# Side-chain chemistry at a minibinder's interface with a bacterial CDGSH domain

A surface that mixes aromatic rings and cysteines with charged and amide side chains poses a problem of selective burial. A binder must cover the nonpolar groups without stripping water from polar neighbours that it cannot pair. Such a site, built from strands and loops, occurs on the target considered here, a bacterial iron-binding zinc finger CDGSH type domain-containing protein.

Target sequence, possibly one domain of the protein: MDEVRIAQRGPYAVDVCAGQDYFWCRCGRSARQPFCDGSHQGTGLRPLKLHAERSETLFFCGCKHSHTPPLCDGTHNDL

Starting design, an 82-residue minibinder: SSEEDEFELEAKVMWELVPFVQEENRKAAKAIEEEAKAAGVSPSSSGGGFDVAAVKARHEKEIVKRVDKRKAELMEEFAAQQ

Predicted starting complex, target first:
């Protein structure tokens, strides 16, 4: 597996809509942060699917090292 | 592969929906402000027959419907381009 890249040292705030699926970029290489654009291909790192049960603002992990992926847990402060 | 093609389509549609949802939320916030002004109250509170939670819930439900409709339109549009 290739090395995980830090996309941003802090969360991405995104308004999600109930019933929609979101594909979080695990590898950090996407041009469409915090979401997948296919750049994970060949890295061995796969995107993580989140299904939104309700409409809300979610804080997606930008550092890609969260222990609660795909959401921020503050780990970016310790990197 | 056809699995990668299906994923790419779904991911592309999802990406297009992100700014759409943001814009719908912006419009709803403005509409709630206008409704609160018409009721003579702050848009952050209930009063004078204005139930802010109920108004927000109504707009949220309408946004969900519009997003579902937009998703279906984008799925058809992008599939036809393939």
């Amino acid at each position: 597996m290739d090395e995980v890249r830090i996309a941003q040292r802090g969360p991405y705030a995104v308004d999600v809509c109930a019933g929609q699926d979101y594909f979080w970029c695990r590898c950090g290489r996407s041009a469409r942060q915090p979401f997948c654009d296919g750049s994970h291909q060949g890295t061995g790192l796969r995107p993580l699917k989140l299904h939104a049960e309700r409409s809300e603002t979610l804080f997606f992990c930008g550092c890609k090292h969260s222990h609660t992926p795909p959401l921020c847990d503050g780990t970016h402060n310790d990197l | 592969s056809s699995e990668e093609d299906e994923f790419e389509l779904e991911a592309k549609v999802m990406w297009e929906l992100v700014p759409f949802v943001q814009e719908e939320n912006r419009k709803a916030a403005k509409a709630i402000e206008e409704e609160a002004k018409a009721a003579g109250v702050s848009p952050s509170s209930s009063g004078g027959g204005f139930d802010v939670a109920a108004v927000k819930a109504r707009h949220e439900k309408e946004i969900v419907k519009r997003v579902d409709k937009r998703k279906a339109e984008l799925m058809e549009e992008f599939a036809a381009q393939q």

The binder's first helix runs across target Phe23, Tyr22 and Phe35 toward Asp15, while its second meets target Cys17, Gln20 and Ser55. All structures and changes in binding described here are computed, not measured. Each variant is made from and compared with the baseline, the best design up to that point. Edits always refer to binder residues.

## 1. Val21Gln

Val21, on the first helix, rests against target Asp15 and Cys17. With glutamine in its place, predicted affinity falls sharply. No reliable bound arrangement emerges, so the cause is uncertain, but a longer, polar side chain may be costly to bury here.

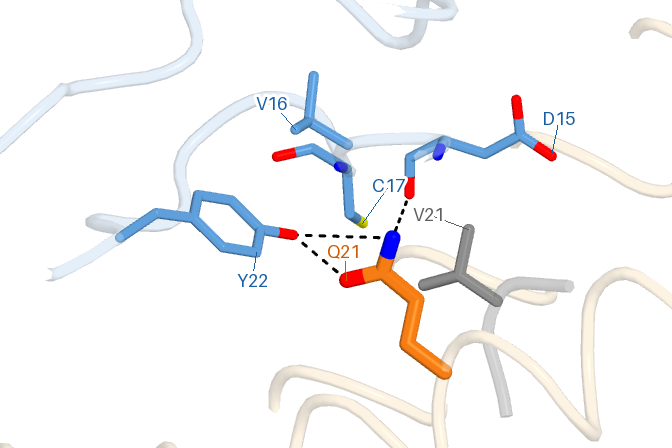
Val21Gln beside target Asp15, Val16, Cys17 and Tyr22, with the old side chain gray, the new one orange and target residues blue. The close-ups each come from a single predicted structure, whose polar contacts are dashed; the text goes by what most predictions agree on, which may be fewer bonds.

## 2. Glu60Thr+Val64Trp

On the second helix, Glu60 lies against target Ser55 and Val64 against target Cys17. The pair of edits is strongly disfavored by the calculation, which cannot place the binder with confidence. The indole may be too large for the valine's space, although the two effects are not separated.

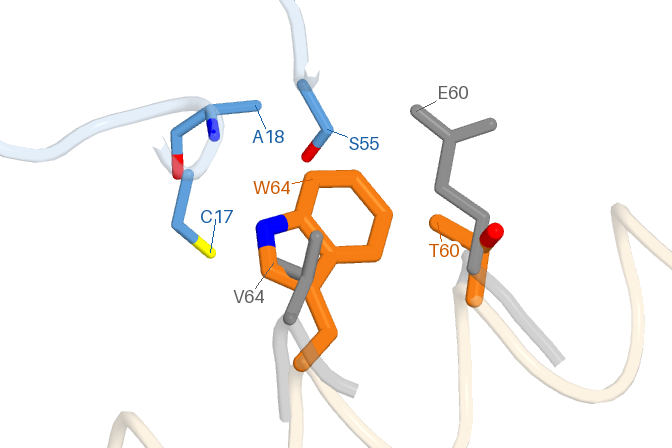
Glu60Thr+Val64Trp, overlaid on the baseline pose, with target Cys17, Ala18 and Ser55.

## 3. Glu60Tyr

Here Glu60, the neighbour of target Ser55, changes alone. The variant is predicted to bind much worse, and its bound geometry is unresolved. Glutamate may offer a combination of reach and hydrogen-bond acceptance that neither tyrosine nor threonine reproduces.

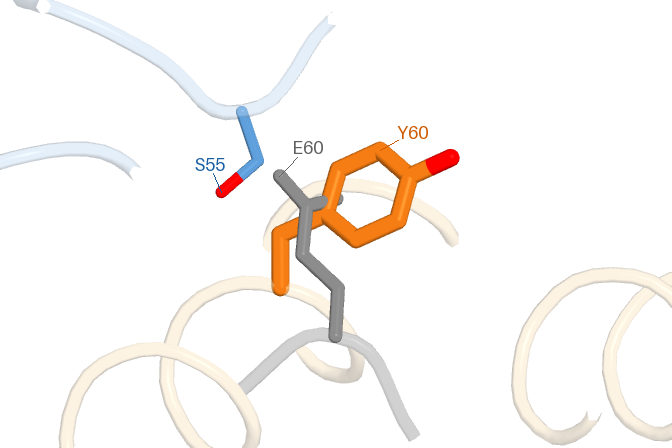
Glu60Tyr beside target Ser55.

## 4. Trp15Asn+Val21Gln

Trp15, on the first helix, covers target Arg32 and Phe35, while Val21 meets target Asp15 and Cys17. Predicted affinity falls steeply.

Asn15 hydrogen-bonds to the target's Cys36 backbone and, through its own backbone, to Arg32, but leaves Phe35, as does binder Met14. Gln21 bonds to target Tyr22 and the Asp15 backbone. These bonds probably fail to repay the cost of dehydrating the amides. Since Val21Gln is damaging alone, the share due to Asn15 is unknown.

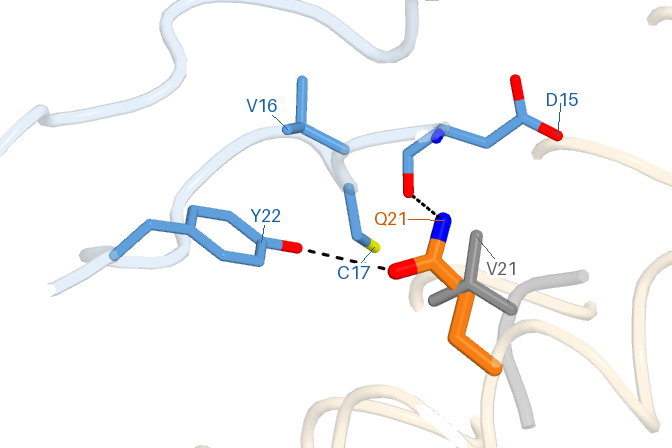
Val21Gln with target Asp15, Val16, Cys17 and Tyr22.

## 5. Val18Ile

Val18, on the first helix, contacts the ring of target Phe35. Lengthening it by one carbon leaves predicted affinity essentially unchanged. Isoleucine meets the same ring, apparently adding little useful burial, and the baseline keeps valine.

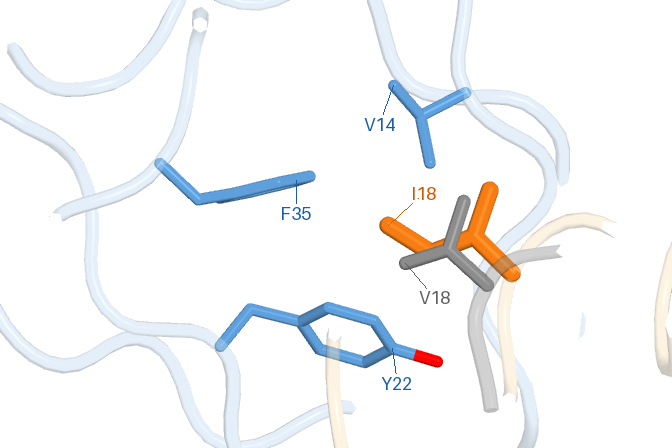
Val18Ile among target Val14, Tyr22 and Phe35.

## 6. Val67Ile

Val67, on the second helix, sits against target Cys17 and Gln20. Isoleucine here is strongly disfavored by the calculation, and no dependable complex is obtained. The space may be tighter than at position 18, a reminder that whether an edit is conservative depends on its surroundings.

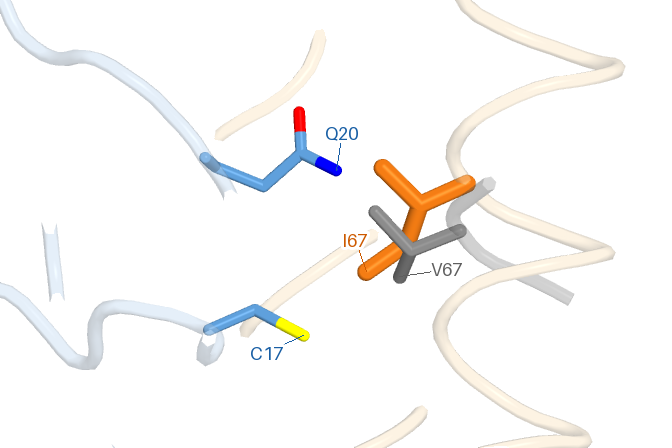
Val67Ile beside target Cys17 and Gln20.

## 7. Phe7Tyr+Leu17Ile

On the first helix, Phe7 lies against target Phe23, Cys36 and Pro47, whereas Leu17 only grazes target Gln20. This variant is predicted to bind worse.

Tyr7 retains only Phe23, and Ile17 has no persistent partner. Binder Met14 and Trp15 both lose target Phe35, although Lys71 gains a hydrogen bond to target Gln20. Reduced nonpolar packing is a plausible cause, but it cannot be assigned to either edit.

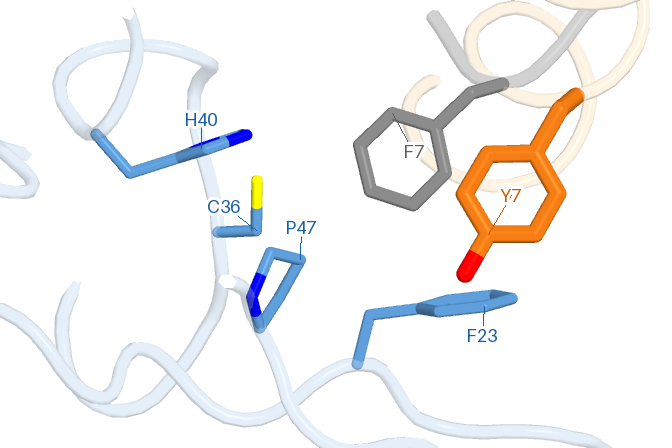
Phe7Tyr with target Phe23, Cys36, His40 and Pro47.

## 8. Val64Phe

This edit replaces only Val64, which abuts target Cys17. Predicted affinity falls by a wide margin. The binder's placement is uncertain, but together with the earlier tryptophan variant, the result suggests too little room for an aromatic ring.

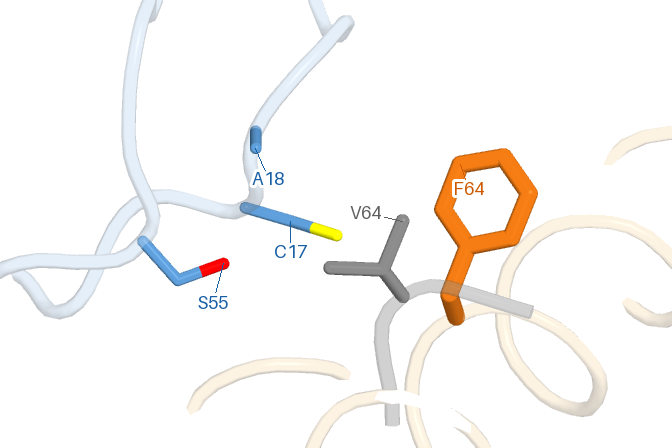
Val64Phe near target Cys17, Ala18 and Ser55.

## 9. Lys71Thr

Lys71, on the second helix, makes only glancing contact with target Gln20. The variant is predicted to bind about as well as the baseline and is not carried forward. Thr71 hydrogen-bonds to Gln20, while binder Phe7 reaches target His40 and Trp15 bonds to the target's Cys36 backbone. The new hydrogen bonds may merely replace bonds to water.

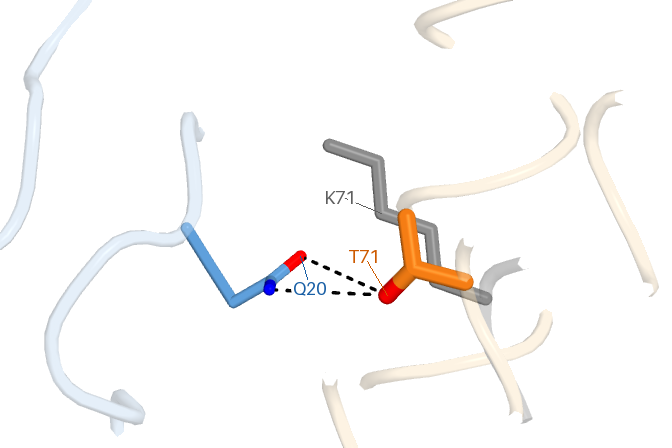
Lys71Thr beside target Gln20.

## 10. Leu17Ser

Leu17 scarcely reaches the target, brushing Gln20. Serine at this position is heavily disfavored by the calculation, with no trustworthy binding mode. Target contacts do not explain the loss. Leucine may instead support the binder's fold, through helix propensity or packing between the helices.

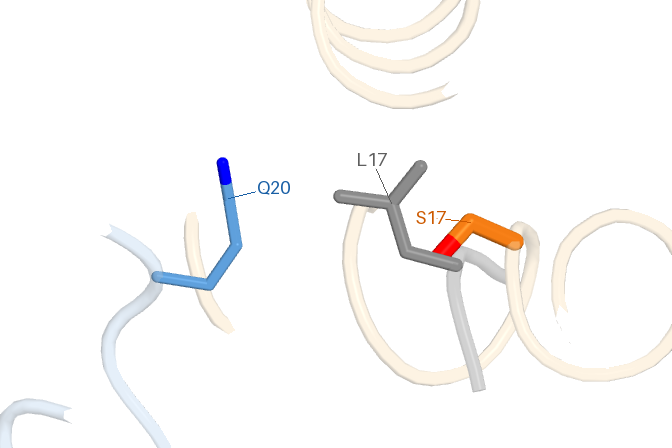
Leu17Ser, overlaid on the baseline pose, with target Gln20.

## 11. Val18Tyr

Tyrosine replaces the valine that rests on target Phe35. Predicted affinity falls sharply, and the complex is poorly defined. Because isoleucine is tolerated here, the likely difficulty is the much larger ring or the burial of its hydroxyl.

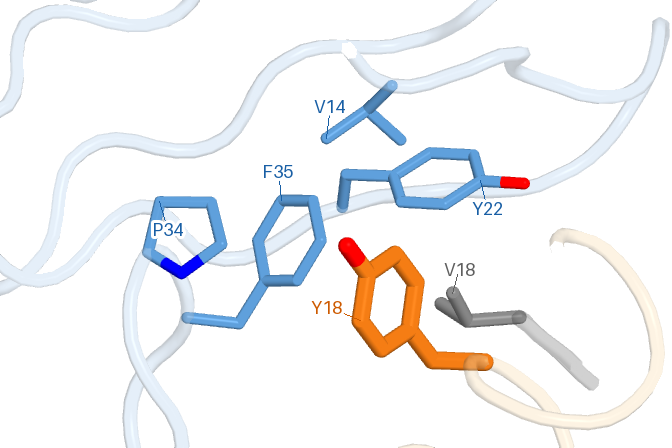
Val18Tyr among target Val14, Tyr22, Pro34 and Phe35.

## 12. Trp15Leu

The indole of Trp15 lies across target loop residues Arg32 and Phe35. With leucine, predicted affinity rises, and this variant becomes the baseline.

Leu15 keeps both partners, adds target Cys36 and Asp37, and hydrogen-bonds through its backbone to Arg32. Binder Glu16 gains a salt bridge to that arginine. Meanwhile Met14 shifts from target Phe35 toward Gln20 and Asp21, and Phe7 loses target Cys36. A smaller side chain that remains nonpolar probably lets the helix settle closer to the loop.

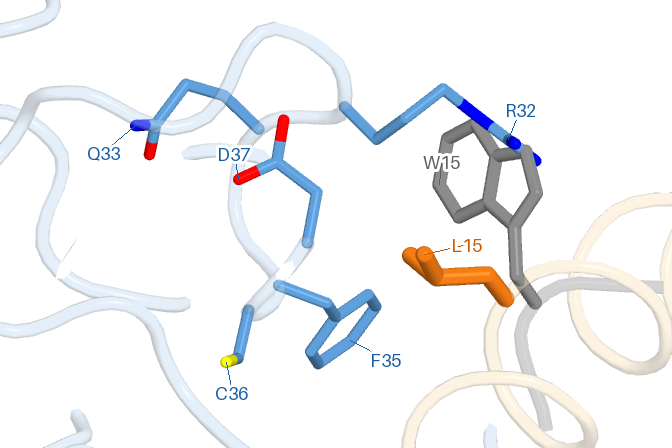
Trp15Leu with target Arg32, Gln33, Phe35, Cys36 and Asp37.

## 13. Phe7Leu+Met14Asn

In the new baseline, Phe7 contacts target Phe23 and Pro47, and Met14 stretches along the target strand from Gln20 to Phe23. The variant is predicted to bind worse.

Leu7 makes no lasting contact, and Asn14 keeps only Asp21, bonding to its backbone. Binder Leu15 also loses its hydrogen bond to target Arg32. Both replacements withdraw from Phe23, so either may contribute.

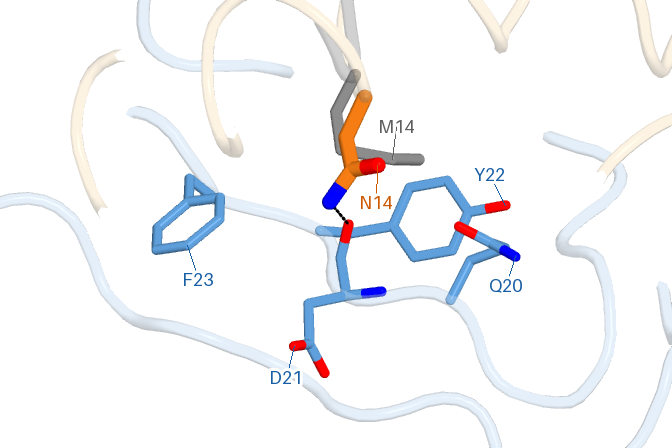
Met14Asn along target Gln20, Asp21, Tyr22 and Phe23.

## 14. Phe7Leu+Leu15Lys

Phe7 rests on target Phe23 and Pro47, while Leu15 fits against target Arg32, Phe35, Cys36 and Asp37. The calculation strongly disfavors this combination and yields no convincing pose. Lysine would bring positive charge close to Arg32, possibly compounding the loss of the ring at position 7.

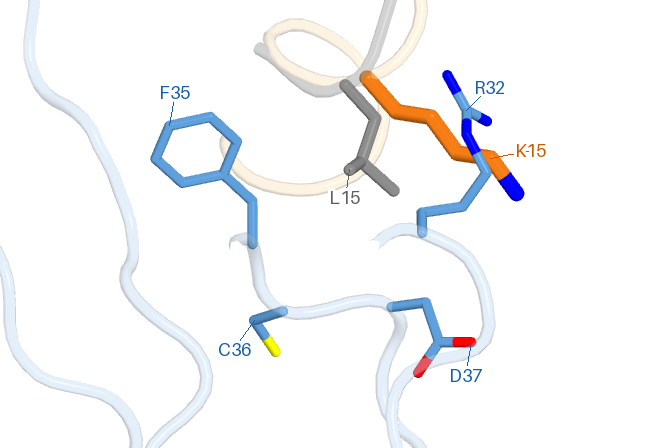
Leu15Lys, overlaid on the baseline pose, with target Arg32, Phe35, Cys36 and Asp37.

## 15. Asp68Asn

Asp68, on the second helix, hydrogen-bonds to target Gln20. Predicted affinity holds roughly steady with asparagine, and the baseline retains aspartate. The amide preserves the bond, suggesting that this contact does not depend on a negative charge.

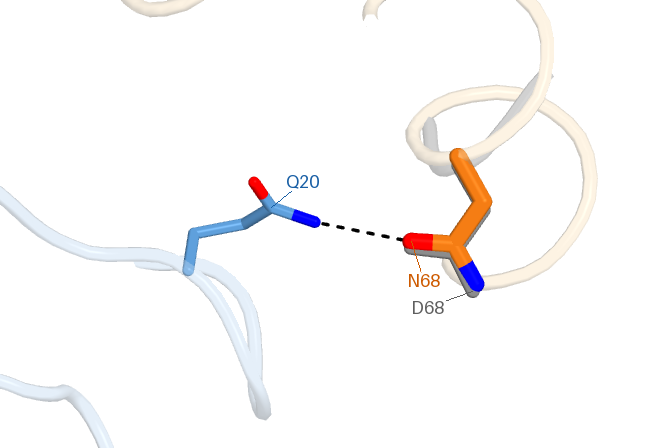
Asp68Asn beside target Gln20.

## 16. Met14Gln+Leu15Tyr

Met14 lines the target strand from Gln20 to Phe23, and Leu15 meets the loop bearing Arg32 and Phe35. With both replaced, the design is predicted to bind far worse.

Gln14 hydrogen-bonds to Gln20 but leaves Tyr22, and Tyr15 lacks the Phe35 contact. Binder Glu10 gains a salt bridge to target Lys49, while the links from Glu16 to target Arg32 and from Asn25 to target Asp15 disappear. Lost packing on the target's rings may outweigh the polar gains.

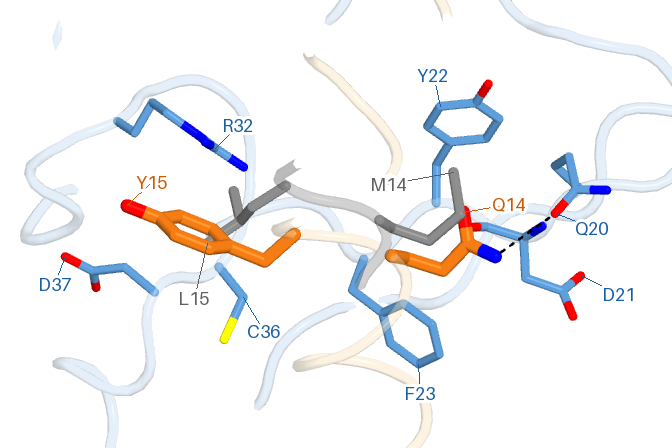
Met14Gln+Leu15Tyr with target Gln20, Asp21, Tyr22, Phe23, Arg32, Cys36 and Asp37.

## 17. Phe7Tyr+Glu16Ser

Phe7 touches target Phe23 and Pro47, and Glu16 pairs with target Arg32. Predicted affinity falls markedly.

Tyr7 keeps both partners and adds a hydrogen bond to the Pro47 backbone. Ser16 has no stable target contact, and binder Leu15 loses target Cys36. Dehydration of the tyrosine hydroxyl, the missing salt bridge and serine's low helix propensity are all possible costs that this variant cannot distinguish.

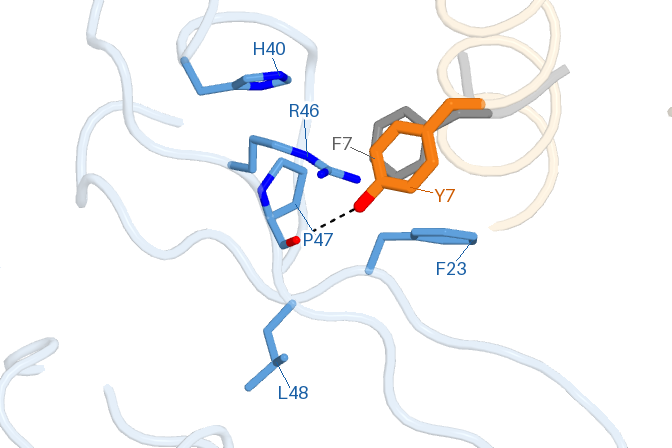
Phe7Tyr with target Phe23, His40, Arg46, Pro47 and Leu48.

## 18. Phe7Ile+Lys71Thr

These edits replace the ring lying on target Phe23 and Pro47 and the lysine skirting target Gln20. The pair is disfavored by the calculation.

Ile7 only brushes target Phe23 and Arg46, while Thr71 again bonds to Gln20. Among other losses, binder Val18 leaves target Tyr22. Because Lys71Thr is neutral on the earlier baseline, removal of the phenyl ring is the likelier cause.

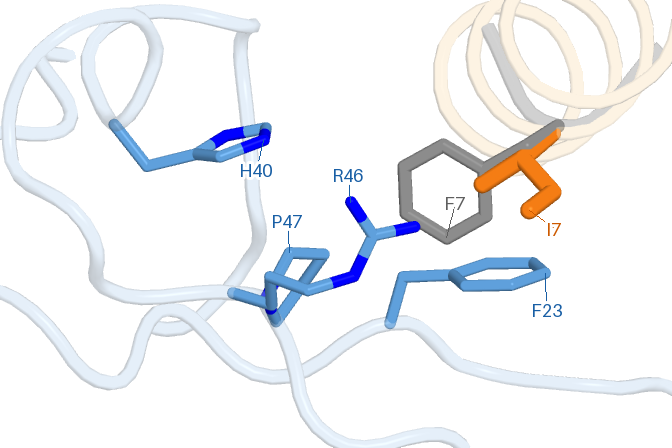
Phe7Ile with target Phe23, His40, Arg46 and Pro47.

## 19. Ala11Ile+Glu16His

Ala11, on the first helix, presents its methyl group to target Phe23, and Glu16 forms the salt bridge with target Arg32. The variant is predicted to bind better and becomes the baseline.

Ile11 spans target Phe23 and Cys36, whereas His16 has no steady partner. Binder Met14 leaves target Gln20 and Asp21 and regains Phe35 as Leu15 releases it. Fuller nonpolar packing at position 11 is a plausible explanation, though neither edit is tested alone. The salt bridge appears dispensable in this setting.

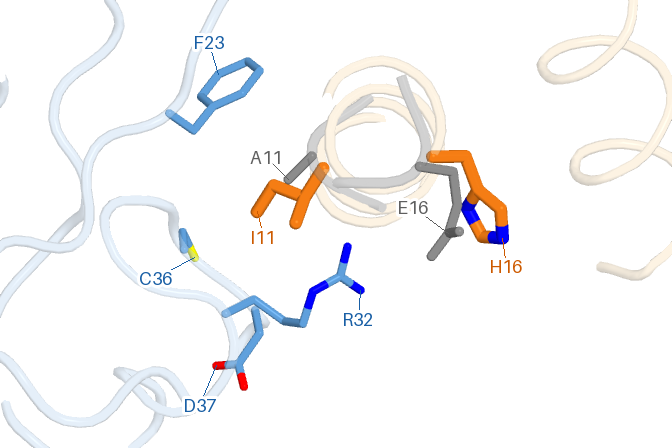
Ala11Ile+Glu16His with target Phe23, Arg32, Cys36 and Asp37.

## What the target asks of a binder

The best design overall carries Ala11Ile+Trp15Leu+Glu16His. It is predicted to bind far better than the starting design, and its interface is modelled with confidence.

Final sequence: SSEEDEFELEIKVMLHLVPFVQEENRKAAKAIEEEAKAAGVSPSSSGGGFDVAAVKARHEKEIVKRVDKRKAELMEEFAAQQ

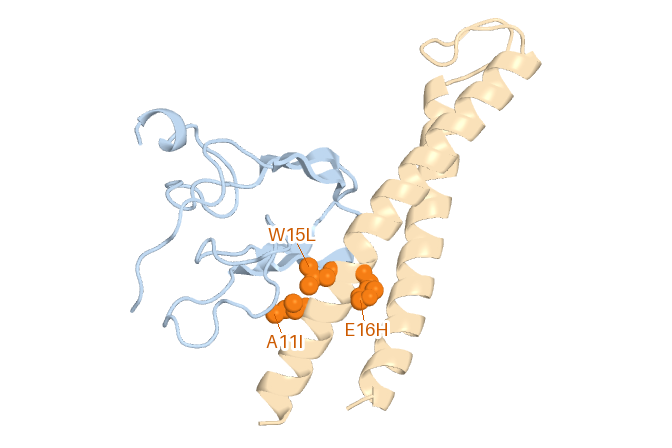
The final complex, with the target pale blue, the binder pale orange and the side chains that differ from the start as orange spheres.

The predictions favor a nonpolar face on the first helix, matched in size to the target's aromatic patch. Binder Phe7 covers target Phe23 and Pro47, Ile11 meets Phe23 and Cys36, and Met14 spans Tyr22, Phe23 and Phe35. Every variant replacing Phe7 or Met14 is disfavored, although each carries a second edit. Position 15 favors leucine over tryptophan beside target Arg32 and Asp37, and position 18 accepts valine or isoleucine against Phe35, but not tyrosine.

Around target Cys17, the predictions favor compact valines at binder positions 21, 64 and 67, with even isoleucine disfavored at 67. Hydrogen bonds complete the modelled interface, joining binder Glu8, Asn25, Glu60 and Asp68 to target Gln41, Asp15, Ser55 and Gln20, respectively. Asparagine serves about equally at 68, while Glu60 is best retained, as is Leu17 despite its slight contact.

The calculations argue against aromatic bulk at positions 18, 60 and 64, and against polar replacements along the nonpolar face. At this site, they favor well-fitted nonpolar packing over additional hydrogen bonds.